# Shaping a minibinder for a bacterial immunoglobulin-like domain

A phenylalanine projects from a strand of our target, an immunoglobulin-like domain (BIg) protein from Gammaproteobacteria. A 68-residue minibinder lays two helices around this ring. All structures and outcomes here are computed predictions, and real binding may differ.

Target sequence: NYLSCSGNEMVANVEVSTDHDVSVGTQAQAKVGDTIVMTVRTINSLNNIPVPFTAFTITKGMGYNRAGQVSGFDDPSSGAITMDNTQYGTSQSSKVYAGITDARGVATVEIKQPQGVGLKTVLSVTPVNSYLPNTVNYNVIFTTP

Starting binder: SKLPGESPAERKRRMRVMRPIRQQRMKAARKHIKKLEGGKDPEYLREVKEALAMIEREDAAAEAEAAQ

Predicted complex (target, then binder):
Amino acid sequence: NYLSCSGNEMVANVEVSTDHDVSVGTQAQAKVGDTIVMTVRTINSLNNIPVPFTAFTITKGMGYNRAGQVSGFDDPSSGAITMDNTQYGTSQSSKVYAGITDARGVATVEIKQPQGVGLKTVLSVTPVNSYLPNTVNYNVIFTTP
Amino acid sequence: SKLPGESPAERKRRMRVMRPIRQQRMKAARKHIKKLEGGKDPEYLREVKEALAMIEREDAAAEAEAAQ
């Protein structure tokens, strides 16, 4: 439970997991209507100690159905995938999720597809203003019940 | 505070870029403290105060270095 005292935000990496991991750090899967809880940890890459109150972003890719067809983003009737109950744009920099970790370097993000035909997307998690940034690309798959 | 293989010029640029970010972290921690005071989780409040104190020490050290 040691809290980082270095304050080296430029070396803070993100480590990502969920409560629906098929493969930790790479892939999560749930049914449409279910919520995936993603945990983002901000950690000093030099000493592996948490870095408190560190900002990160999540960029959402396009949603694809099982046939690989692009679905209508930002339209709830077409099955948009949300983060904390809000729809976000594509990775091409329209609306981007902005988060910040707590005193233990931890944040949670609720991911779901409320309705529609199950989609898959990629969520790209990146620490803000890291000098040597990592990006964790999480495949998120929703299946039709 | 020095990154492996970092030159003095690279360190100076990094410290300049990181100053406003560090100040934003302190602001976020102070907001957390205000929400938690008088509340139900004194142990977590202490953790937030300790995290803030550490960030403040790094800020003060960076400020002292810049004054030289």

The ring is target F53. The binder's first helix runs past it toward target E9, M10 and N129, while the second reaches target P52, A103 and R104. Each variant is made from the best design so far and compared with it.

## V48->A

V48->A is predicted to leave binding about as it is. Binder V48 rests against target F53, whereas alanine only grazes F53 and A103. The binder shifts, and its Y44 trades a hydrogen bond to the target A103 backbone for one to D102, which may compensate. We keep the starting design.

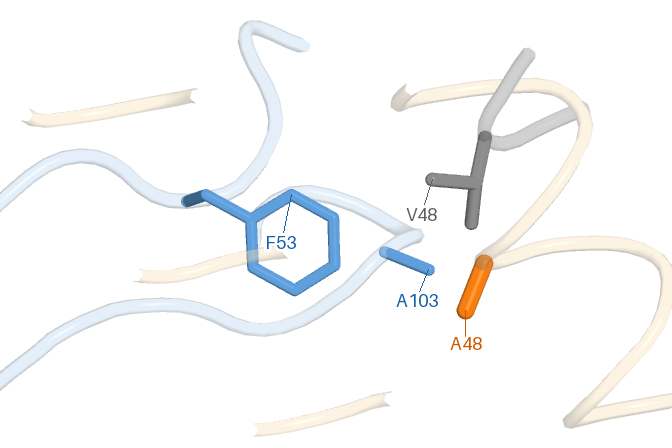
V48->A beside target F53 and A103, with the old side chain gray, the new one orange and target residues blue. Dashes in these pictures mark polar contacts in a single prediction; the text counts only contacts that most of the models share.

## L3->Y and R14->N

With L3->Y and R14->N, the binder likely ranks alongside the best design so far. Binder position 3 moves from target Y131 to M10, V11 and L132, while N14 keeps the arginine's contact with M10 and adds Y131. This patch seems to accept different arrangements. Neither mutation is kept.

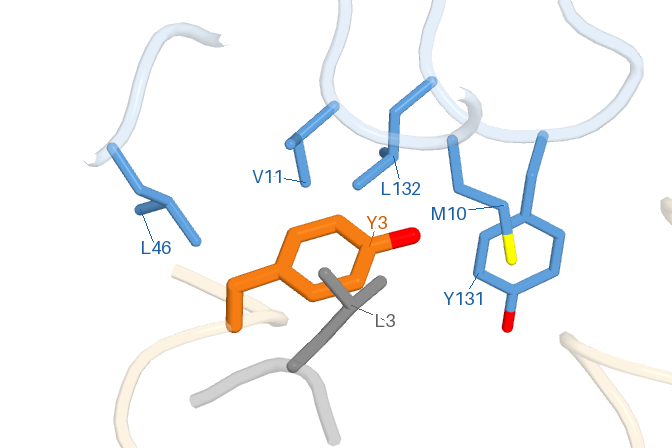
L3->Y with target M10, V11, Y131 and L132.

## R22->K and R25->F

Under R22->K and R25->F, predicted binding is far worse. Binder R22 only brushes target E9, but R25 forms a salt bridge with E9, hydrogen bonds to the P52 backbone and lies against F53. Phenylalanine can supply neither polar interaction, a plausible reason why the variant has no reliable pose, although the mutations are not separated.

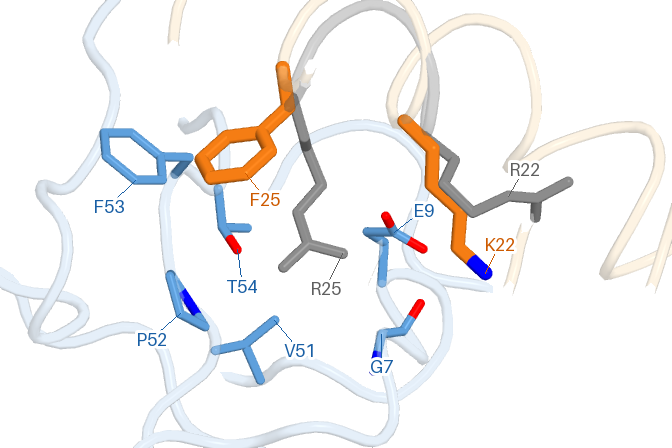
R25->F and R22->K, overlaid on the earlier pose, with target E9, P52 and F53.

## R25->V and E47->Q

Per the model, binding after R25->V and E47->Q moves sharply downward. The pair removes the positive partner of target E9 and the negative partner of target R104. No dependable pose emerges, and either lost salt bridge could contribute.

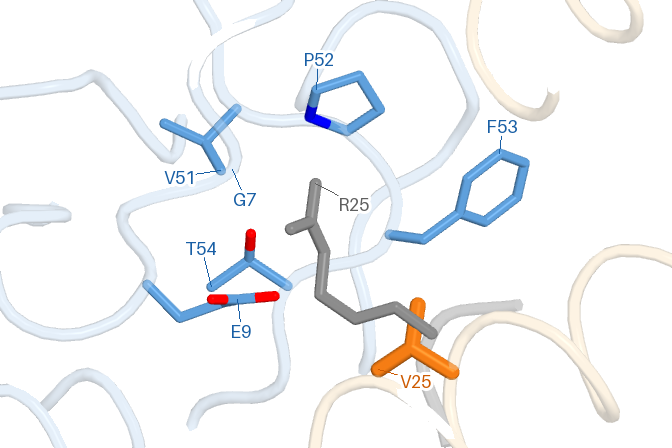
R25->V, overlaid on the earlier pose, with target E9, P52 and F53.

## A28->N

If A28->N is introduced, binding is expected to weaken. Binder A28 sits directly against target F53. The variant's placement is uncertain, but a larger, polar amide probably fits poorly against that nonpolar ring.

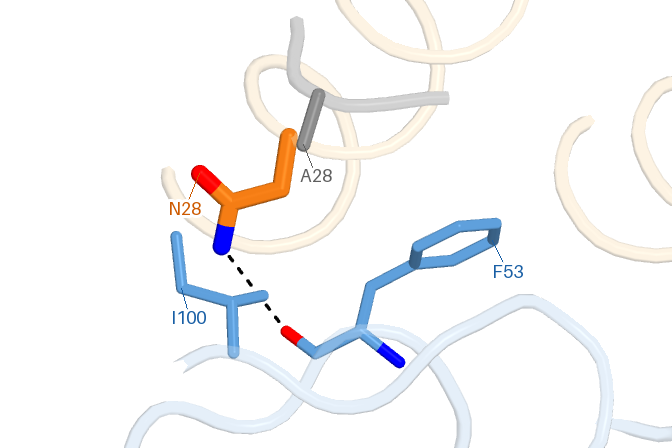
A28->N with target F53 and I100.

## I21->T, A28->V, M54->A and R57->N

The combination of I21->T, A28->V, M54->A and R57->N is probably a much worse binder. Beforehand, binder I21 touches target E9 and N129, and A28 touches F53, while M54 and R57 make little or no contact. Threonine offers less nonpolar surface and valine may crowd the ring, but with no credible pose we cannot single out a cause.

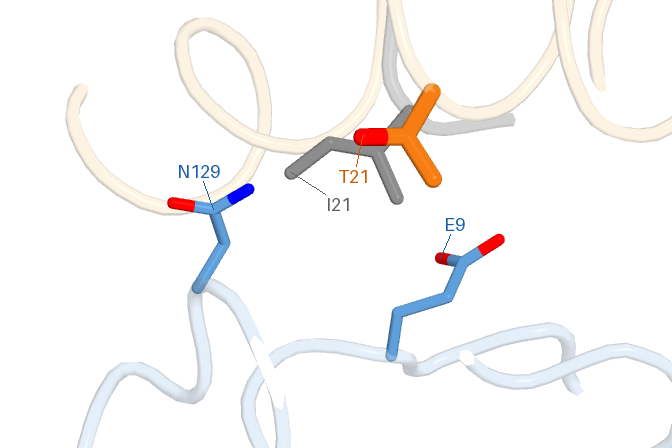
I21->T, overlaid on the earlier pose, with target E9 and N129.

## R14->F, A29->N, E47->Y and A51->G

Together, R14->F, A29->N, E47->Y and A51->G greatly weaken predicted binding. These binder positions originally meet target M10, F53, R104 and the P52–F53 pair, respectively. The mutations bring a polar group to the ring, remove a salt bridge and introduce a helix-loosening glycine. Any of these might explain why the model cannot settle on a pose.

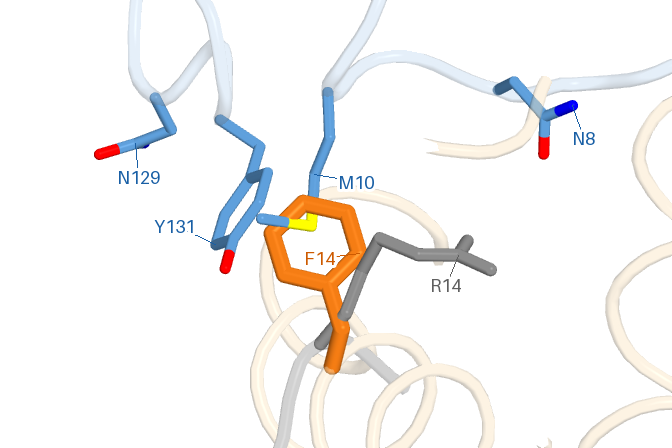
R14->F, overlaid on the earlier pose, with target M10 and Y131.

## H32->A

With H32->A, the binder likely ranks above the best design so far. Both histidine and alanine contact target F53, so the gain comes without a new partner. A methyl group may fit the ring more comfortably than a bulky, polar imidazole, and alanine also favors a helix. H32->A is carried forward.

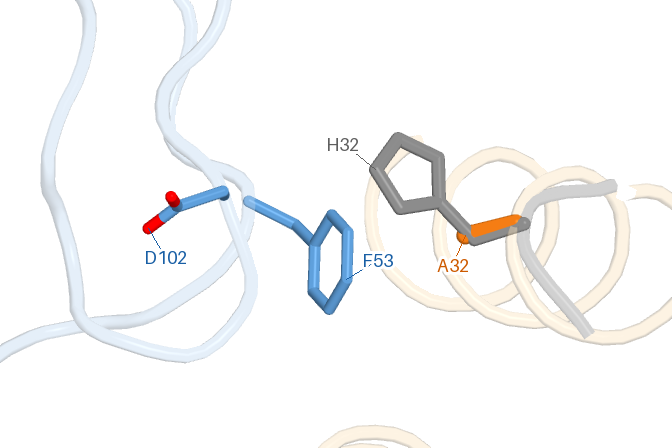
H32->A with target F53 and D102.

## M18->Y, I21->Y, R25->V and E47->Q

Under M18->Y, I21->Y, R25->V and E47->Q, modelled binding is far worse, with no trustworthy pose. The tyrosines replace binder side chains that cover target E9, M10, N129 and Y131. Since R25->V with E47->Q already gives a large predicted loss, we learn little about the tyrosines themselves.

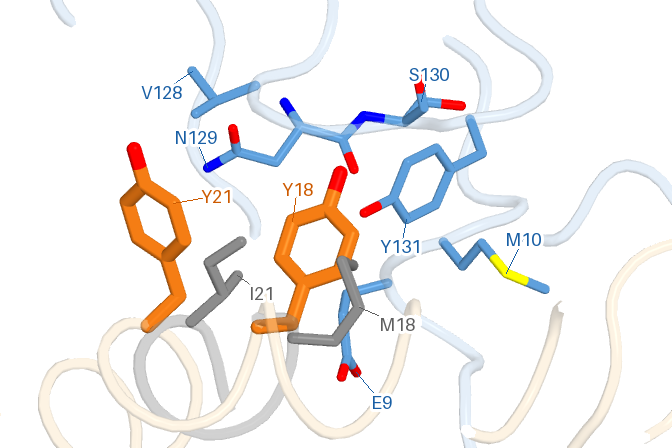
M18->Y and I21->Y, overlaid on the earlier pose, with target E9, M10, N129 and Y131.

## Y44->F

Per the model, binding after Y44->F falls steeply. Binder Y44 lies against target A103 and R104 and hydrogen bonds to the A103 backbone. Phenylalanine lacks only the hydroxyl, yet the pose becomes unreliable. We infer that this hydroxyl helps fasten the second helix to the target loop.

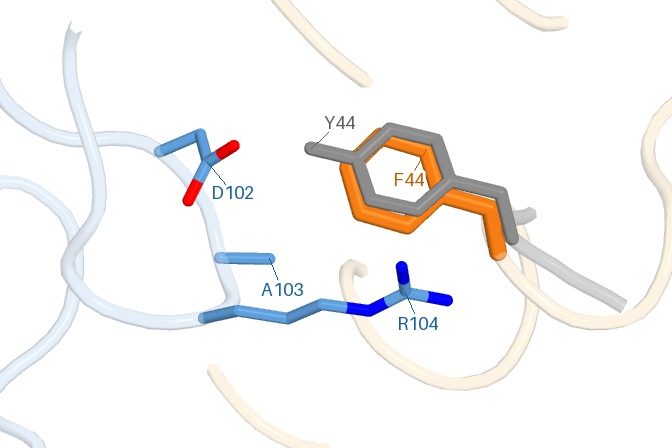
Y44->F with target D102, A103 and R104.

## R14->V

If R14->V is introduced, binding is expected to stay about the same. Valine touches target M10 and Y131 just as arginine does, although binder M18 loses Y131. As with asparagine earlier, the position appears not to need a charge. R14 stays.

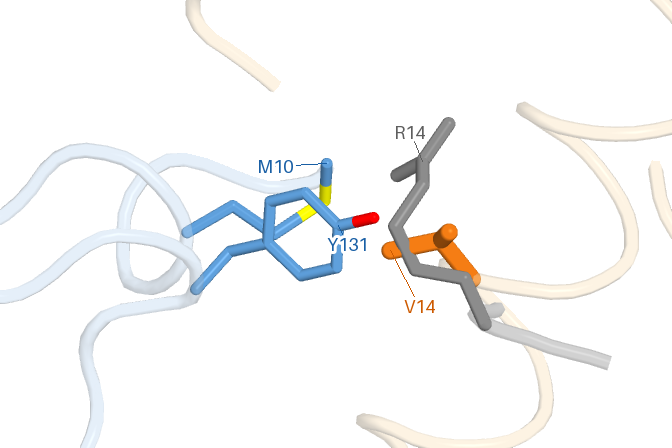
R14->V with target M10 and Y131.

## V48->P and A61->M

V48->P with A61->M probably makes a worse binder. Binder position 48 keeps target A103 but loses F53, and the new M61 only skims target C5. Binder Y44 also loses its hydrogen bond to A103. Proline may distort the helix that positions Y44, though it is not tested alone.

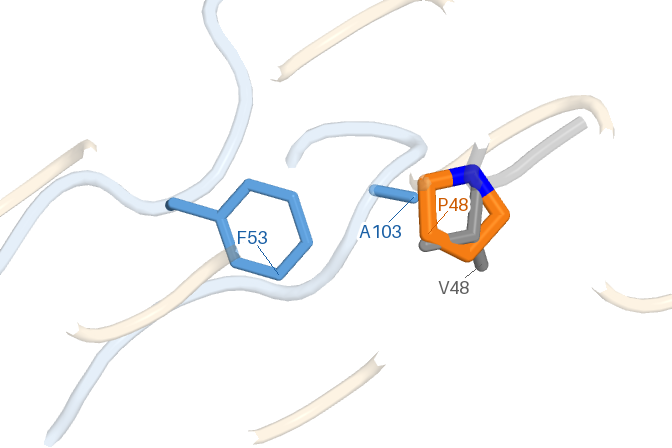
V48->P with target F53 and A103.

## L36->N and V48->A

L36->N and V48->A together strengthen predicted binding. Binder position 36 has no lasting target contact before or after. A48 stays on target F53 and gives up A103, while binder Y44 gains contact with D102 and E47 settles against R104.

The smaller side chain may let the second helix seat differently. However, V48->A alone was neutral while H32 was present, so the gain could depend on A32, N36 or both. Both new mutations are carried forward.

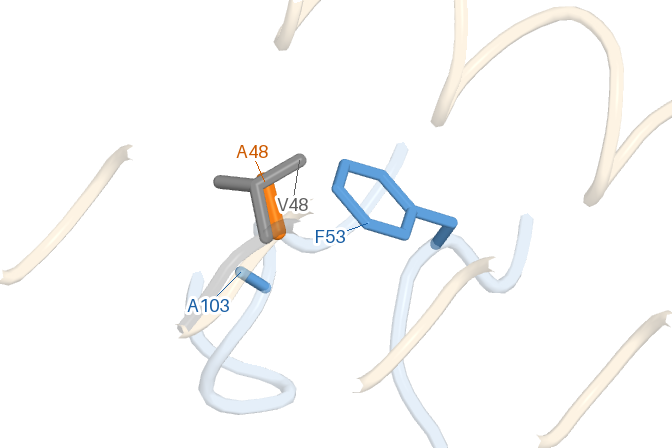
V48->A with target F53 and A103.

## P20->D, I21->F, Q23->K and D59->E

With P20->D, I21->F, Q23->K and D59->E, the binder likely ranks above the best design so far. Binder I21 touches only target N129 at this stage, whereas F21 spreads across E9, N129 and S130. Binder M18 also gains target G7, and A28 gains I100.

The broader ring is a tempting explanation. Yet the other mutations, all without steady target contacts, could help indirectly, for example by removing a proline from the first helix. All four are carried forward.

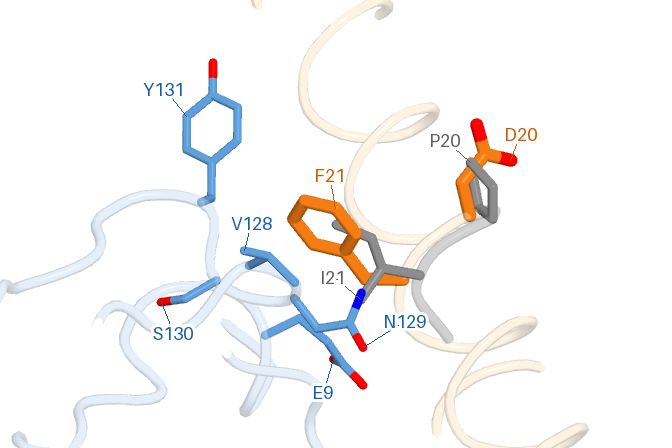
I21->F and P20->D with target E9, N129 and S130.

## S1->L and D41->A

Under S1->L and D41->A, predicted binding is worse. Binder S1 contacts target Y2, but leucine only brushes S6. Binder D41 lies just within reach of target R104, and alanine loses both that contact and the complementary charge. Binder M18 also leaves target G7. These small losses may add up.

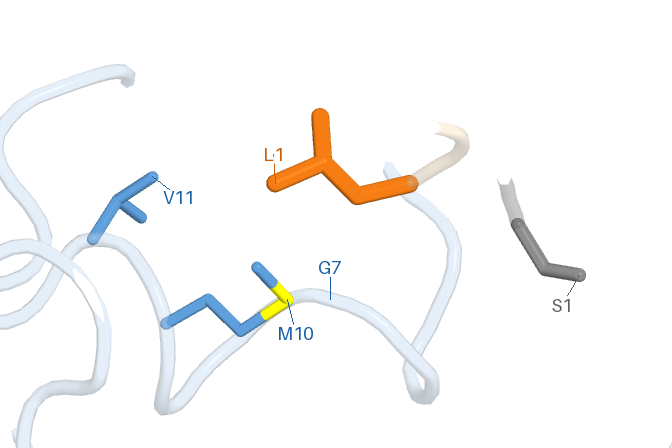
S1->L, with the old binder overlaid on the new pose, near target G7, M10 and V11.

## S1->G, F21->I, R25->K and E58->F

Per the model, binding after S1->G, F21->I, R25->K and E58->F drops a long way. The binder shifts, and K25 hydrogen bonds to target T54 and the P52 and F53 backbone but makes no salt bridge with E9. Binder I21 retains only target N129, and G1 leaves Y2. Binder F58 meets target E9 and M10, relieving a like-charge pairing with E9 but losing a hydrogen bond to N8.

The new contacts apparently cannot replace the old ones around E9, though no single mutation can be blamed.

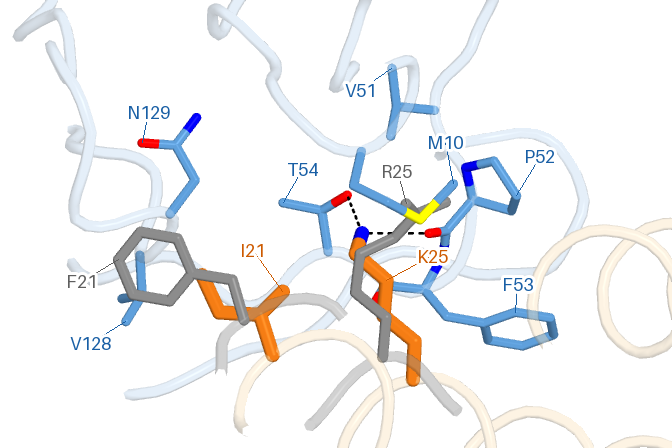
R25->K and F21->I with target M10, P52, F53, T54 and N129.

## R25->K, A48->R, A51->G and E58->D

If R25->K, A48->R, A51->G and E58->D are introduced, binding is expected to weaken greatly. No convincing pose remains. Binder A48 and A51 both sit against target F53, where arginine may be too large and glycine offers no side chain. K25 and D58 keep their charges but may fall short of target E9 and N8, respectively.

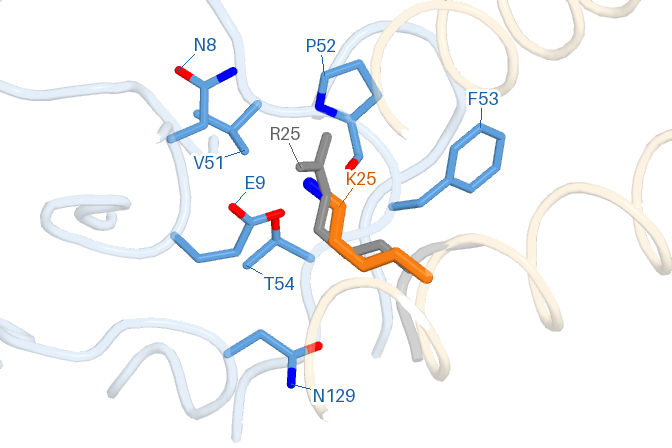
R25->K, overlaid on the earlier pose, with target E9, P52 and F53.

## R25->M

R25->M probably gives a much worse binder. Methionine keeps target F53 and picks up S6, but loses the E9 salt bridge and the hydrogen bond to the P52 backbone. The binder shifts, its F21 and R22 leave target E9, and its R14 leaves M10. This single mutation suggests that a long side chain is not enough, and that arginine's guanidinium group holds the first helix in place.

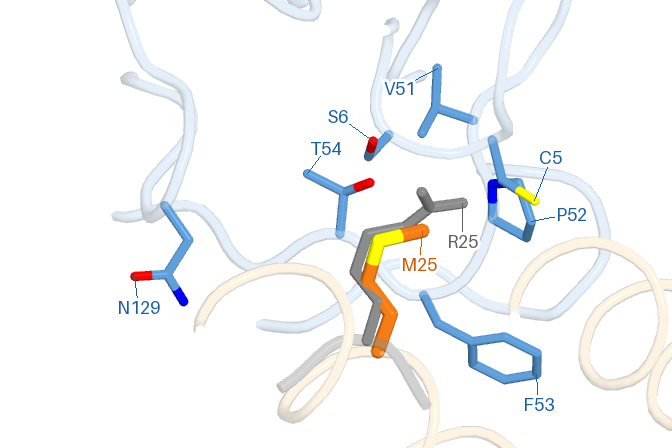
R25->M with target S6, P52 and F53.

## What this target wants from a binder

The best design overall carries P20->D, I21->F, Q23->K, H32->A, L36->N, V48->A and D59->E, and is predicted to bind far better than the start.

Final binder: SKLPGESPAERKRRMRVMRDFRKQRMKAARKAIKKNEGGKDPEYLREAKEALAMIEREEAAAEAEAAQ

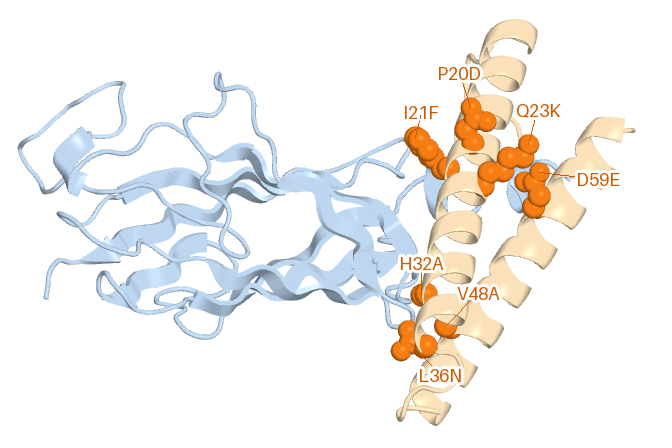
The final complex, with the target pale blue, the binder pale orange and side chains that differ from the start as orange spheres.

The predictions favor small, nonpolar side chains around target F53, here alanines at binder positions 28, 29, 32, 48 and 51. Single mutations support this at 28 and 32, while position 48 also accepts valine.

They also favor polar anchors on either side. Binder R25 links target E9 to the P52 backbone, and every variant replacing it fares far worse, including those with lysine. Binder Y44 appears to need its hydroxyl for the target loop at D102 and A103. Binder E47 pairs with target R104, and F21 covers E9, N129 and S130, although neither is tested alone. Binder position 14, by target M10 and Y131, is more forgiving.

The predictions argue against replacing R25 or Y44, placing bulky or polar groups against target F53 and, more tentatively, putting proline or glycine in the second helix where it meets that ring.